# Antibody variants against a flagellar brake protein

The target was the flagellar brake protein from Oceanospirillaceae, possibly a single domain of it: MHEMEASSEMLLESHFIWHEIRVGDLITLEANLEDDGLLLLSHDRPYQVLAKLDLAPGNQVFVVQSDITGDLVYVHPFLVASYDNSPDPSPVM

The starting antibody Fv, with heavy (HC) and light (LC) chains each numbered sequentially, was: VH: QVQLQESGPGLVKPSETLSLTCTVSGHSVSDNPWHWVRQAPGKGLEWLGVIIEGGLGRYNTPFTSRLTISVDTSKNQFSLKLSSVTAADTAVYYCARSRSFSFPHWGQGTLVTVSS VL: EIVLTQSPDFQSVTPKEKVTITCRASQSVGKNLHWYQQKPDQSPKLLIKHASTLQSGIPSRFSGSGSGTDFTLTINSLEAEDAATYYCQQSYRTHSTFGQGTKLEIK

Here is the predicted structure of the unmutated complex.
């Protein structure tokens, strides 16, 4: 596969994941997220999505709160291993 | 709650394009995601692909060159087009809505036969 | 592509017995594994999501277990209405595949 196509594929996957997951959903990560050796998020537990930010093309993120530091942490969609959506709300007709 | 209903021709000639529509009731088609799944007679389930608003689709590998899923928000519908069909494409076609990529909601299915 | 292999392909079982169906993934899918029941001329019905979470309205005799590559659907005390074909489905990332199915019949 051409390198440009692989990068385009990663963008499409990330965009799909970002749209599929809603504020309030739970996510788990492919790996621990660290900053300069400090553990911020563990792959062993779920985190609630507090917000979704569309910062720039190719830079859409989820916002979660670290259970370790209490800080808000950006999570790129490609790091998401699994998610648990809330049930669909009943539509207002 | 959400209800899904497949519609389209039951017979398609080889080499032509299979075109199906899923009409969504009780939920907005703008509220992602929407899937197509098929089942050849006597065979298992085969996931075809998914669409979200904005035209972004993910298709099962064998179908990436032949399959298009699209959304029509004005009609609250999403559609499947499968080009260059053969007898191997004869199947019951289901539309479905996922939660966490599991499928709690399915249409009743529609049989499409590919025959000359 | 992640391939799901179910075992057995077919099983004839006596009512009230415990039934176990397995699903093995060709690579880890974590907990992204779901189970469906399909009766003749019907749409599939979601039984278990995320390996072990029972879907609302499904009898408690159904349970699921596993993580990674090896998963099990258990029907405790089989009933006549459980005669059906069962499928596992993986949903790791943005793609999905189904197992080939397991057909259960009642003796």

Every structure and binding outcome described here came from computational prediction, and none was measured.

## Round 1: HC Phe101 and LC Tyr92

The first round tried tyrosine in place of HC Phe101 and arginine in place of LC Tyr92, and predicted binding dropped. The phenylalanine had rested against target Phe16, while the original tyrosine had hydrogen-bonded to target Glu30. The variant could not be placed reliably, and neither substitution could be blamed alone. The starting design remained the parent sequence, the best so far and the basis for the next round.

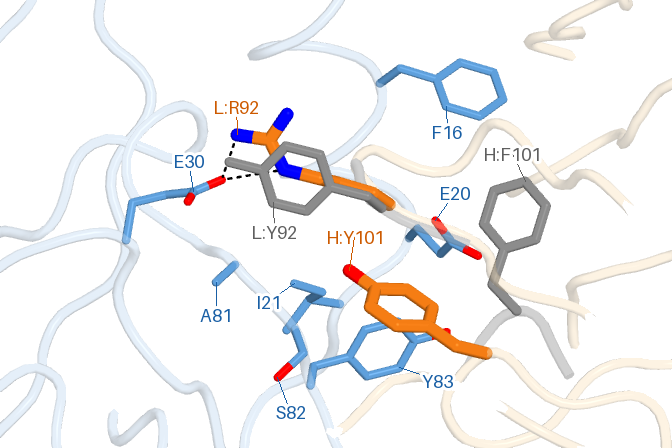
Tyrosine in place of HC Phe101 and arginine in place of LC Tyr92 near target Phe16 and Glu30, with old side chains gray, new ones orange and target residues blue. The close-ups each come from a single predicted structure, whose polar contacts are dashed; the text counts only contacts that most of the models share.

## Round 2: LC Thr94

Against the parent sequence, phenylalanine in place of LC Thr94 was a predicted wash. Threonine had touched target Glu13, Phe16 and Ile17. The ring left Glu13 and reached further, to target Ile21, Val80 and Tyr83, but HC Arg58 lost its salt bridge to target Glu9. Gains and losses may have cancelled, and threonine stayed.

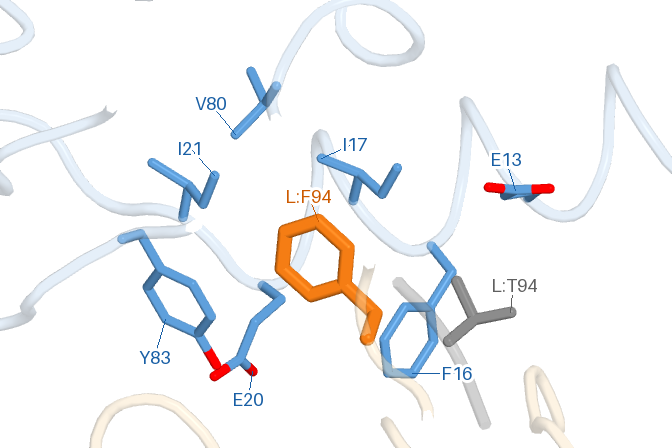
Phenylalanine in place of LC Thr94, near target Phe16, Ile17, Ile21, Val80 and Tyr83.

## Round 3: HC Arg58

With serine in place of HC Arg58, modelled binding weakened sharply. Arginine had formed salt bridges with Glu9 and Glu13 on an acidic helical stretch of the target. No dependable bound structure emerged, but a short, neutral serine would be unlikely to replace those interactions. Arginine was kept.

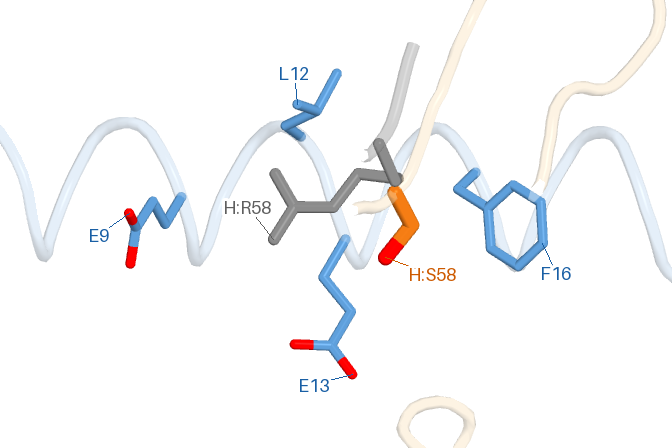
Serine in place of HC Arg58, near target Glu9 and Glu13.

## Round 4: HC His27 and HC Phe101

The predicted consequence of lysine in place of HC His27 and isoleucine in place of HC Phe101 was much weaker binding. Histidine had lain against target Asp88, and phenylalanine against target Phe16. The variant's position on the target was too uncertain to show what had gone missing, and both substitutions were dropped.

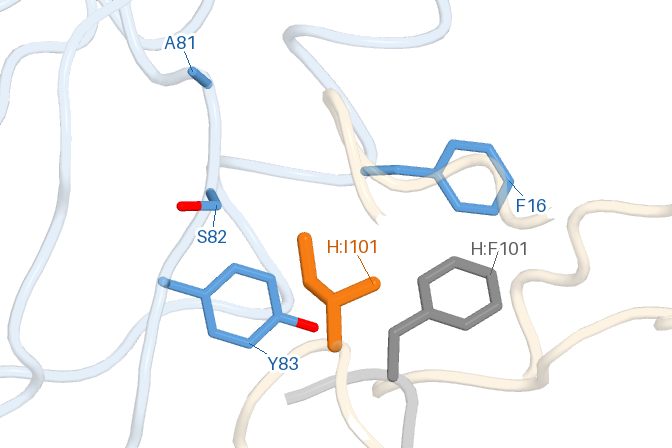
Isoleucine in place of HC Phe101, near target Phe16 and Tyr83.

## Round 5: HC Pro33 and LC His95

Phenylalanine went in place of HC Pro33 and arginine in place of LC His95, and computed binding fell steeply. Proline had sat against target Glu20, whereas histidine had only grazed target Glu9. Either larger side chain might have crowded the interface, though there was no trustworthy structure to check. The parent sequence stood.

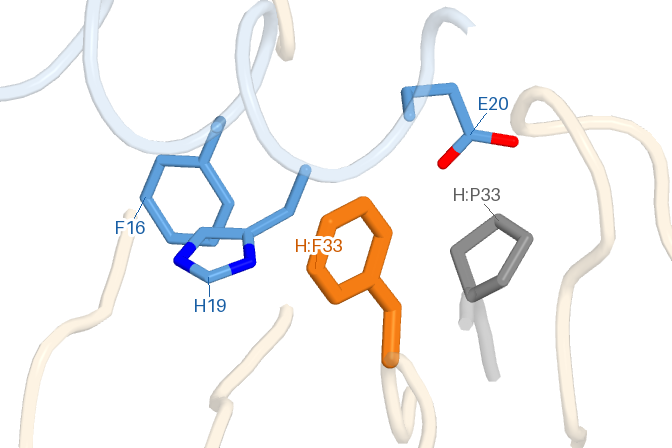
Phenylalanine in place of HC Pro33, near target Phe16, His19 and Glu20.

## Round 6: HC Ile52 and HC Phe101

Compared with the parent sequence, glycine in place of HC Ile52 plus lysine in place of HC Phe101 gave a predicted gain. Glycine gave up isoleucine's contacts with target Phe16 and His19, while lysine lay against target Tyr83 instead of Phe16. Nearby, HC Glu53 picked up target His15.

A positive charge may have suited this acidic surface, but the round could not separate the substitutions. Both entered the new parent sequence.

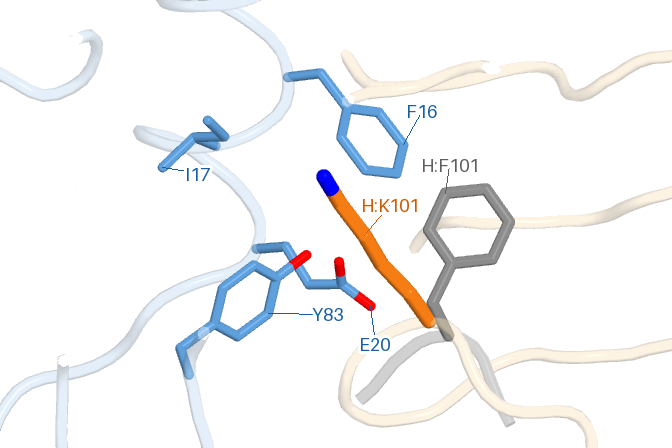
Lysine in place of HC Phe101, near target Phe16, Glu20 and Tyr83.

## Round 7: HC Glu53 and LC Arg93

With lysine in place of HC Glu53 and asparagine in place of LC Arg93, predicted binding weakened greatly. The glutamate had touched target His15 and His19. The arginine had paired with target Glu30 and hydrogen-bonded to the backbone of target Phe78 and Val80. Asparagine lacks that reach and charge, a plausible cost, although the complex was uncertain and the charge reversal could also have mattered. Neither was kept.

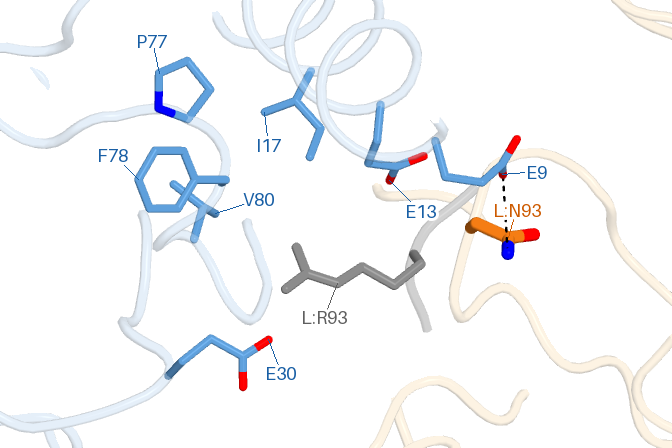
Asparagine in place of LC Arg93, near target Glu30, Phe78 and Val80.

## Round 8: HC Arg58

Tyrosine in place of HC Arg58 resulted in weaker modelled binding. In this parent sequence, arginine had leaned on target Leu12, whereas tyrosine met target Glu9 and hydrogen-bonded to it. Elsewhere, LC Lys49 lost a salt bridge to target Asp84. Together with the serine result, this suggested that positive charge was useful beside the acidic helix. Arginine stayed.

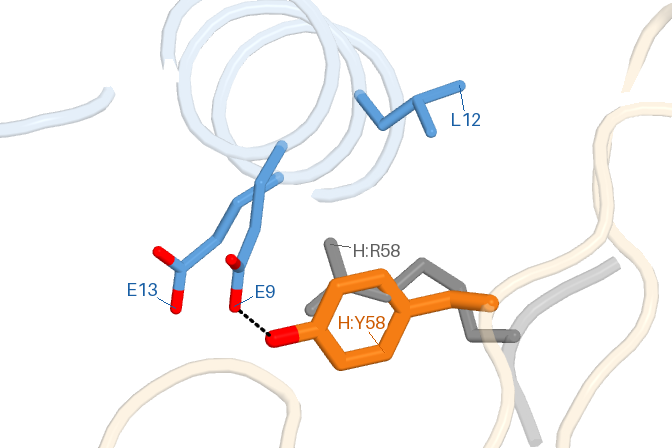
Tyrosine in place of HC Arg58, near target Glu9, Leu12 and Glu13.

## Round 9: LC Thr94

This round tried tyrosine in place of LC Thr94, and predicted binding held steady. Tyrosine kept the contact with target Glu13, added Phe16 and hydrogen-bonded to Glu20, but LC Tyr92 lost its hydrogen bond to target Glu30. As with phenylalanine, a ring seemed to trade contacts elsewhere for local ones. The parent sequence was unchanged.

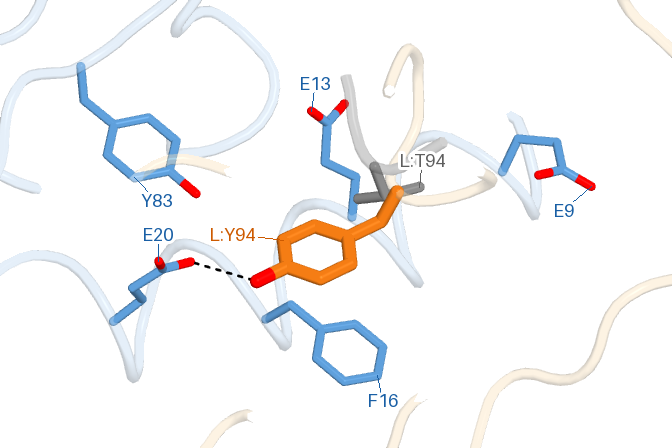
Tyrosine in place of LC Thr94, near target Glu13, Phe16 and Glu20.

## Round 10: HC Pro33

For serine in place of HC Pro33, the computed outcome was a gain over the parent sequence. Proline had simply rested against target Glu20, while serine donated a hydrogen bond to it, probably a better match for a carboxylate. HC Glu53 also gained a salt bridge to target Arg22, and HC Leu56 reached target Phe16, though some packing around target Asp88 was lost. Serine was carried forward.

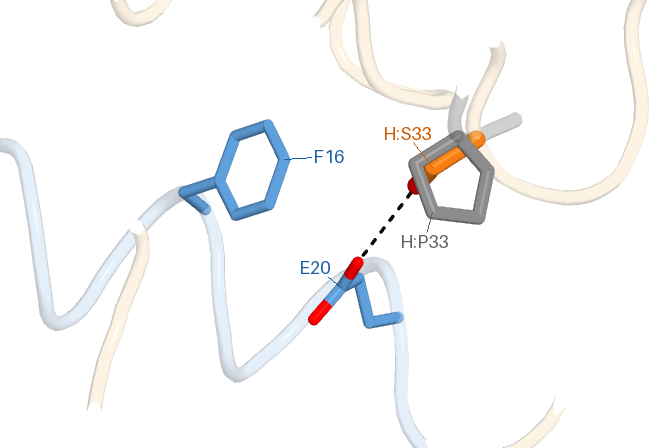
Serine in place of HC Pro33, near target Phe16 and Glu20.

## Round 11: HC Gly52 and HC Leu56

With methionine in place of HC Gly52 and isoleucine in place of HC Leu56, expected binding weakened sharply. Glycine had scarcely reached target Phe16, while leucine had covered target Leu12, His15 and Phe16. The new shapes may have fitted the helix poorly despite being hydrophobic, but no reliable arrangement emerged to confirm it. Both were discarded.

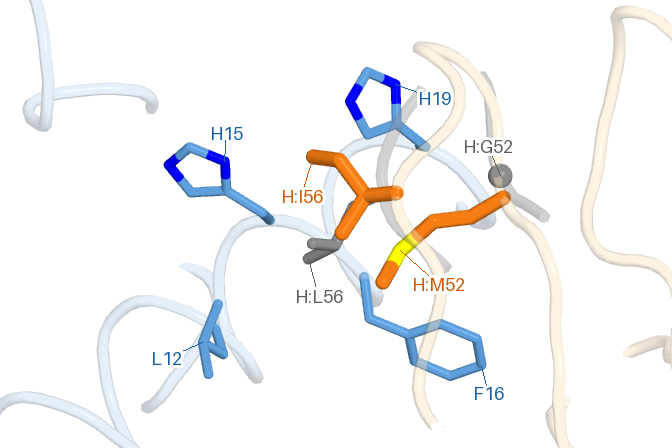
Methionine in place of HC Gly52 and isoleucine in place of HC Leu56, near target Leu12, His15, Phe16 and His19.

## Round 12: HC Gly52

The consequence of tyrosine in place of HC Gly52 was much weaker predicted binding. Where glycine had made little contact, the ring pressed against target Phe16 and Glu20. However, HC Val50 lost target Phe16, HC Glu53 lost its salt bridge to target Arg22, and LC Thr94 lost target Ile17. The ring apparently took up room at its neighbours' expense, and glycine remained.

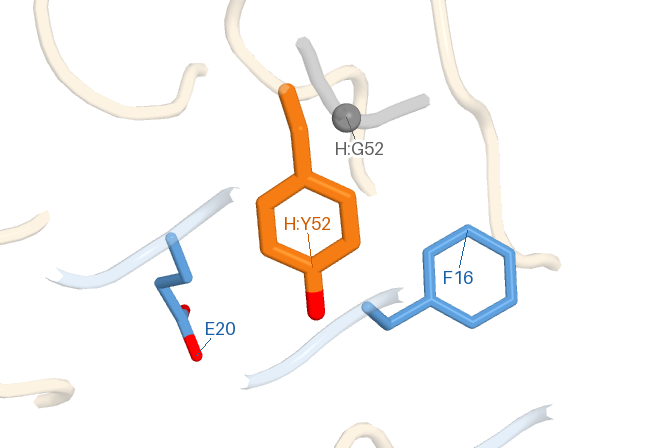
Tyrosine in place of HC Gly52, near target Phe16 and Glu20.

## Round 13: HC Val50

Lysine was tried in place of HC Val50, and modelled binding dropped. It preserved valine's contact with target Phe16 and added a salt bridge to target Glu20, so the contacts did not explain the loss. Burying a long, charged side chain may have cost more than the bridge returned. Valine stayed.

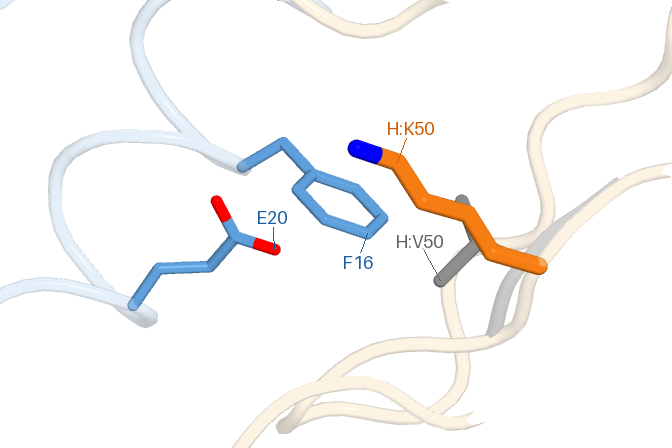
Lysine in place of HC Val50, near target Phe16 and Glu20.

## Round 14: HC Gly57

Relative to the parent sequence, threonine in place of HC Gly57 was a predicted gain. Neither residue touched the target consistently, but neighbouring HC Leu56 now reached target His19. Threonine allows a backbone less freedom than glycine does, so it may have steadied the loop. It joined the parent sequence.

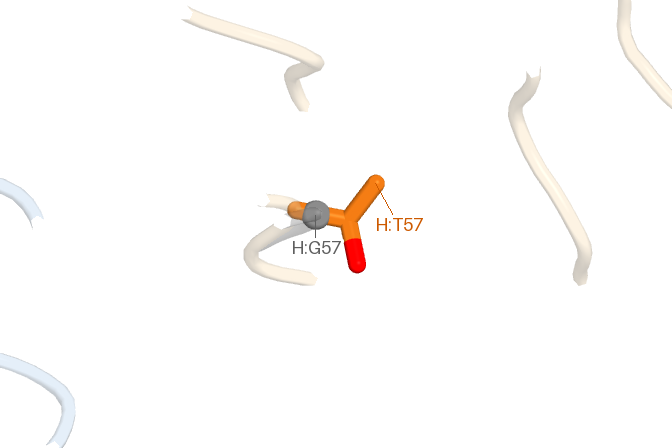
Threonine in place of HC Gly57, with no target residue close enough to be drawn.

## Round 15: HC Arg99 and LC Arg93

With tyrosine in place of both HC Arg99 and LC Arg93, computed binding weakened greatly. HC position 99 only brushed the target before and after. At LC position 93, the salt bridge to target Glu30 and the hydrogen bond to the target's Phe78 backbone disappeared, and tyrosine settled against target Glu9, Met10 and Glu13.

The antibody shifted, and HC Lys101 lost a salt bridge it had by then formed with target Glu20. Neither substitution was isolated here, and neither was kept.

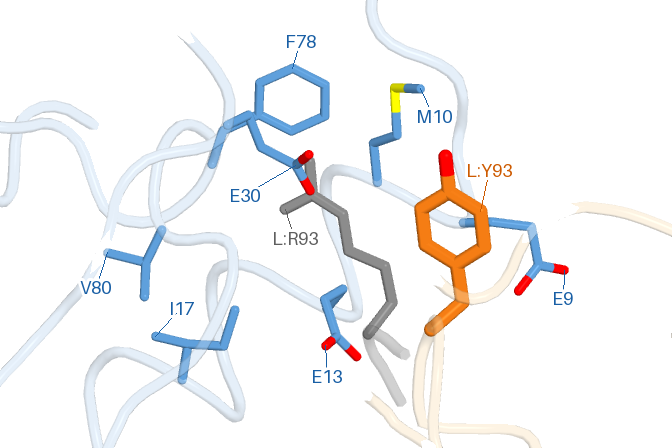
Tyrosine in place of LC Arg93, near target Glu9, Met10, Glu13, Glu30 and Phe78.

## Round 16: HC Val50 and HC Leu56

Tyrosine in place of HC Val50, together with tryptophan in place of HC Leu56, led to far weaker predicted binding. Tyrosine exchanged valine's contact with target Phe16 for a hydrogen bond to Glu20. Tryptophan covered target His15, Phe16 and His19 just as leucine had, and LC Thr94 lost target Ile17. The combined bulk may have been too much, and the pair was dropped.

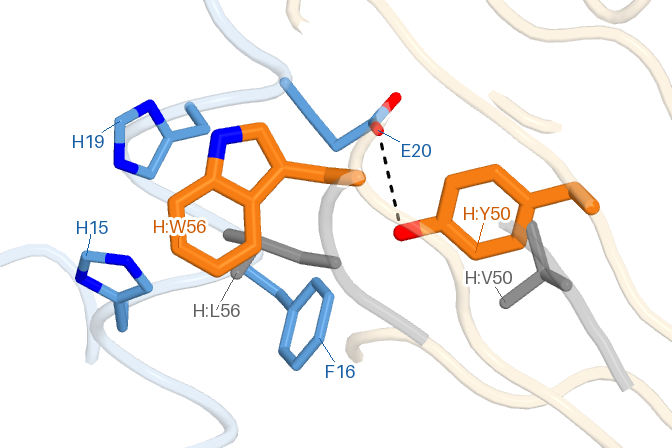
Tyrosine in place of HC Val50 and tryptophan in place of HC Leu56, near target His15, Phe16, His19 and Glu20.

## Round 17: LC Arg93

Methionine was tried in place of LC Arg93, and modelled binding fell steeply. Like tyrosine, it left target Glu30 and Phe78 and lay against Glu9, Met10 and Glu13. HC Lys101 again lost its salt bridge to target Glu20. This lone substitution suggested that a long side chain was not enough without arginine's charge and hydrogen-bond donors. Arginine was retained.

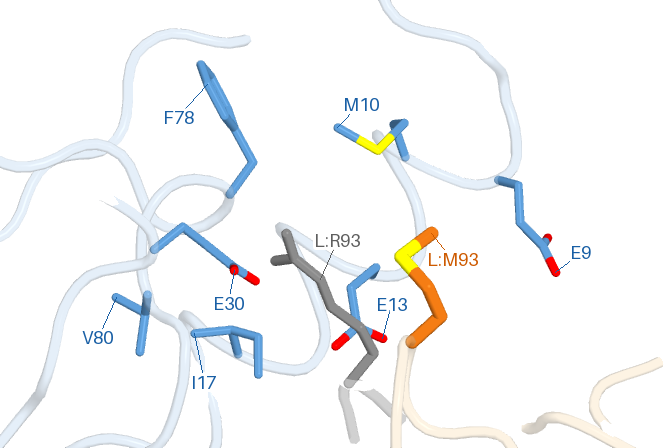
Methionine in place of LC Arg93, near target Glu9, Met10, Glu13, Glu30 and Phe78.

## Round 18: HC Gly52

For isoleucine in place of HC Gly52, the predicted outcome was a gain over the parent sequence, and it was kept. Restoring the starting residue turned a glancing touch on target Phe16 into packing against Phe16, His19 and Glu20. Its compact, branched shape seemed to fit where tyrosine had not. The result also hinted that lysine had driven the gain in round 6, although the surrounding sequence had since changed.

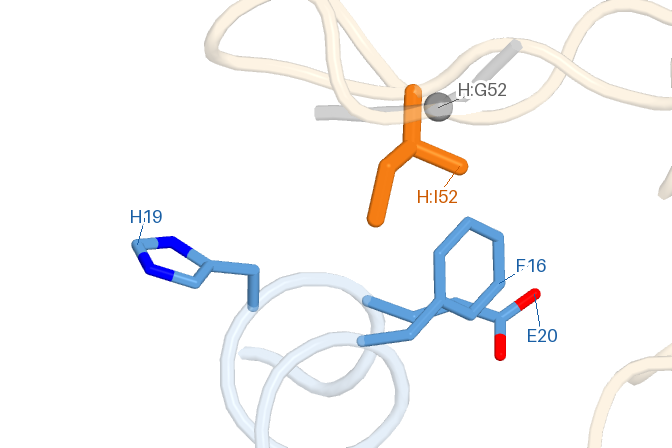
Isoleucine in place of HC Gly52, near target Phe16, His19 and Glu20.

## The resulting design

The best design carried serine in place of HC Pro33, threonine in place of HC Gly57 and lysine in place of HC Phe101. Its interface was confidently modelled, and its predicted binding was far better than that of the starting design.

Its sequence was: VH: QVQLQESGPGLVKPSETLSLTCTVSGHSVSDNSWHWVRQAPGKGLEWLGVIIEGGLTRYNTPFTSRLTISVDTSKNQFSLKLSSVTAADTAVYYCARSRSKSFPHWGQGTLVTVSS VL: EIVLTQSPDFQSVTPKEKVTITCRASQSVGKNLHWYQQKPDQSPKLLIKHASTLQSGIPSRFSGSGSGTDFTLTINSLEAEDAATYYCQQSYRTHSTFGQGTKLEIK

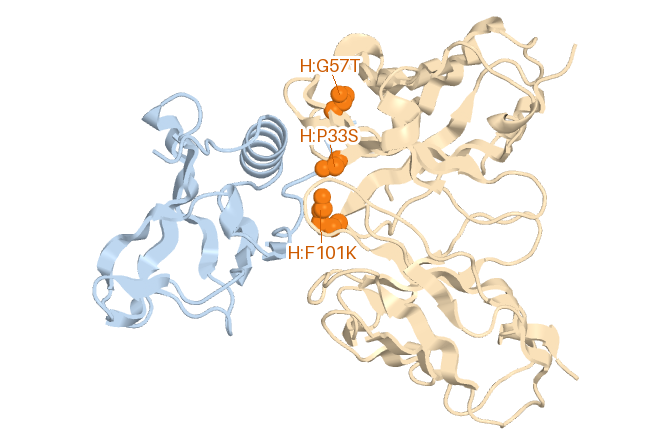
The whole final complex, with the target pale blue, the antibody pale orange and side chains that differ from the start as orange spheres.

## What this target wants from a binder

The predictions favored positive charges facing the target's acidic residues. The best supported were LC Arg93, holding target Glu30 and the Phe78 backbone, and HC Arg58, beside target Glu9. In the final model, HC Lys101 also paired with target Glu20, and HC Arg97 and HC Arg99 with target Asp88. Target Arg22 took acidic partners, HC Asp31 and HC Glu53.

Around target Phe16, the predictions favored moderately sized aliphatic side chains: HC Val50, HC Ile52 and HC Leu56. They also preferred threonine at HC position 57, probably as loop support, and serine at HC position 33, although its hydrogen bond to target Glu20 was not evident in the final model.

The changes to avoid, by these predictions, were removing LC Arg93 or HC Arg58, putting lysine at HC position 50, and crowding the aliphatic patch with aromatic rings. LC position 94 tolerated a ring but gained nothing from it, a reminder that extra contacts did not always mean better predicted binding.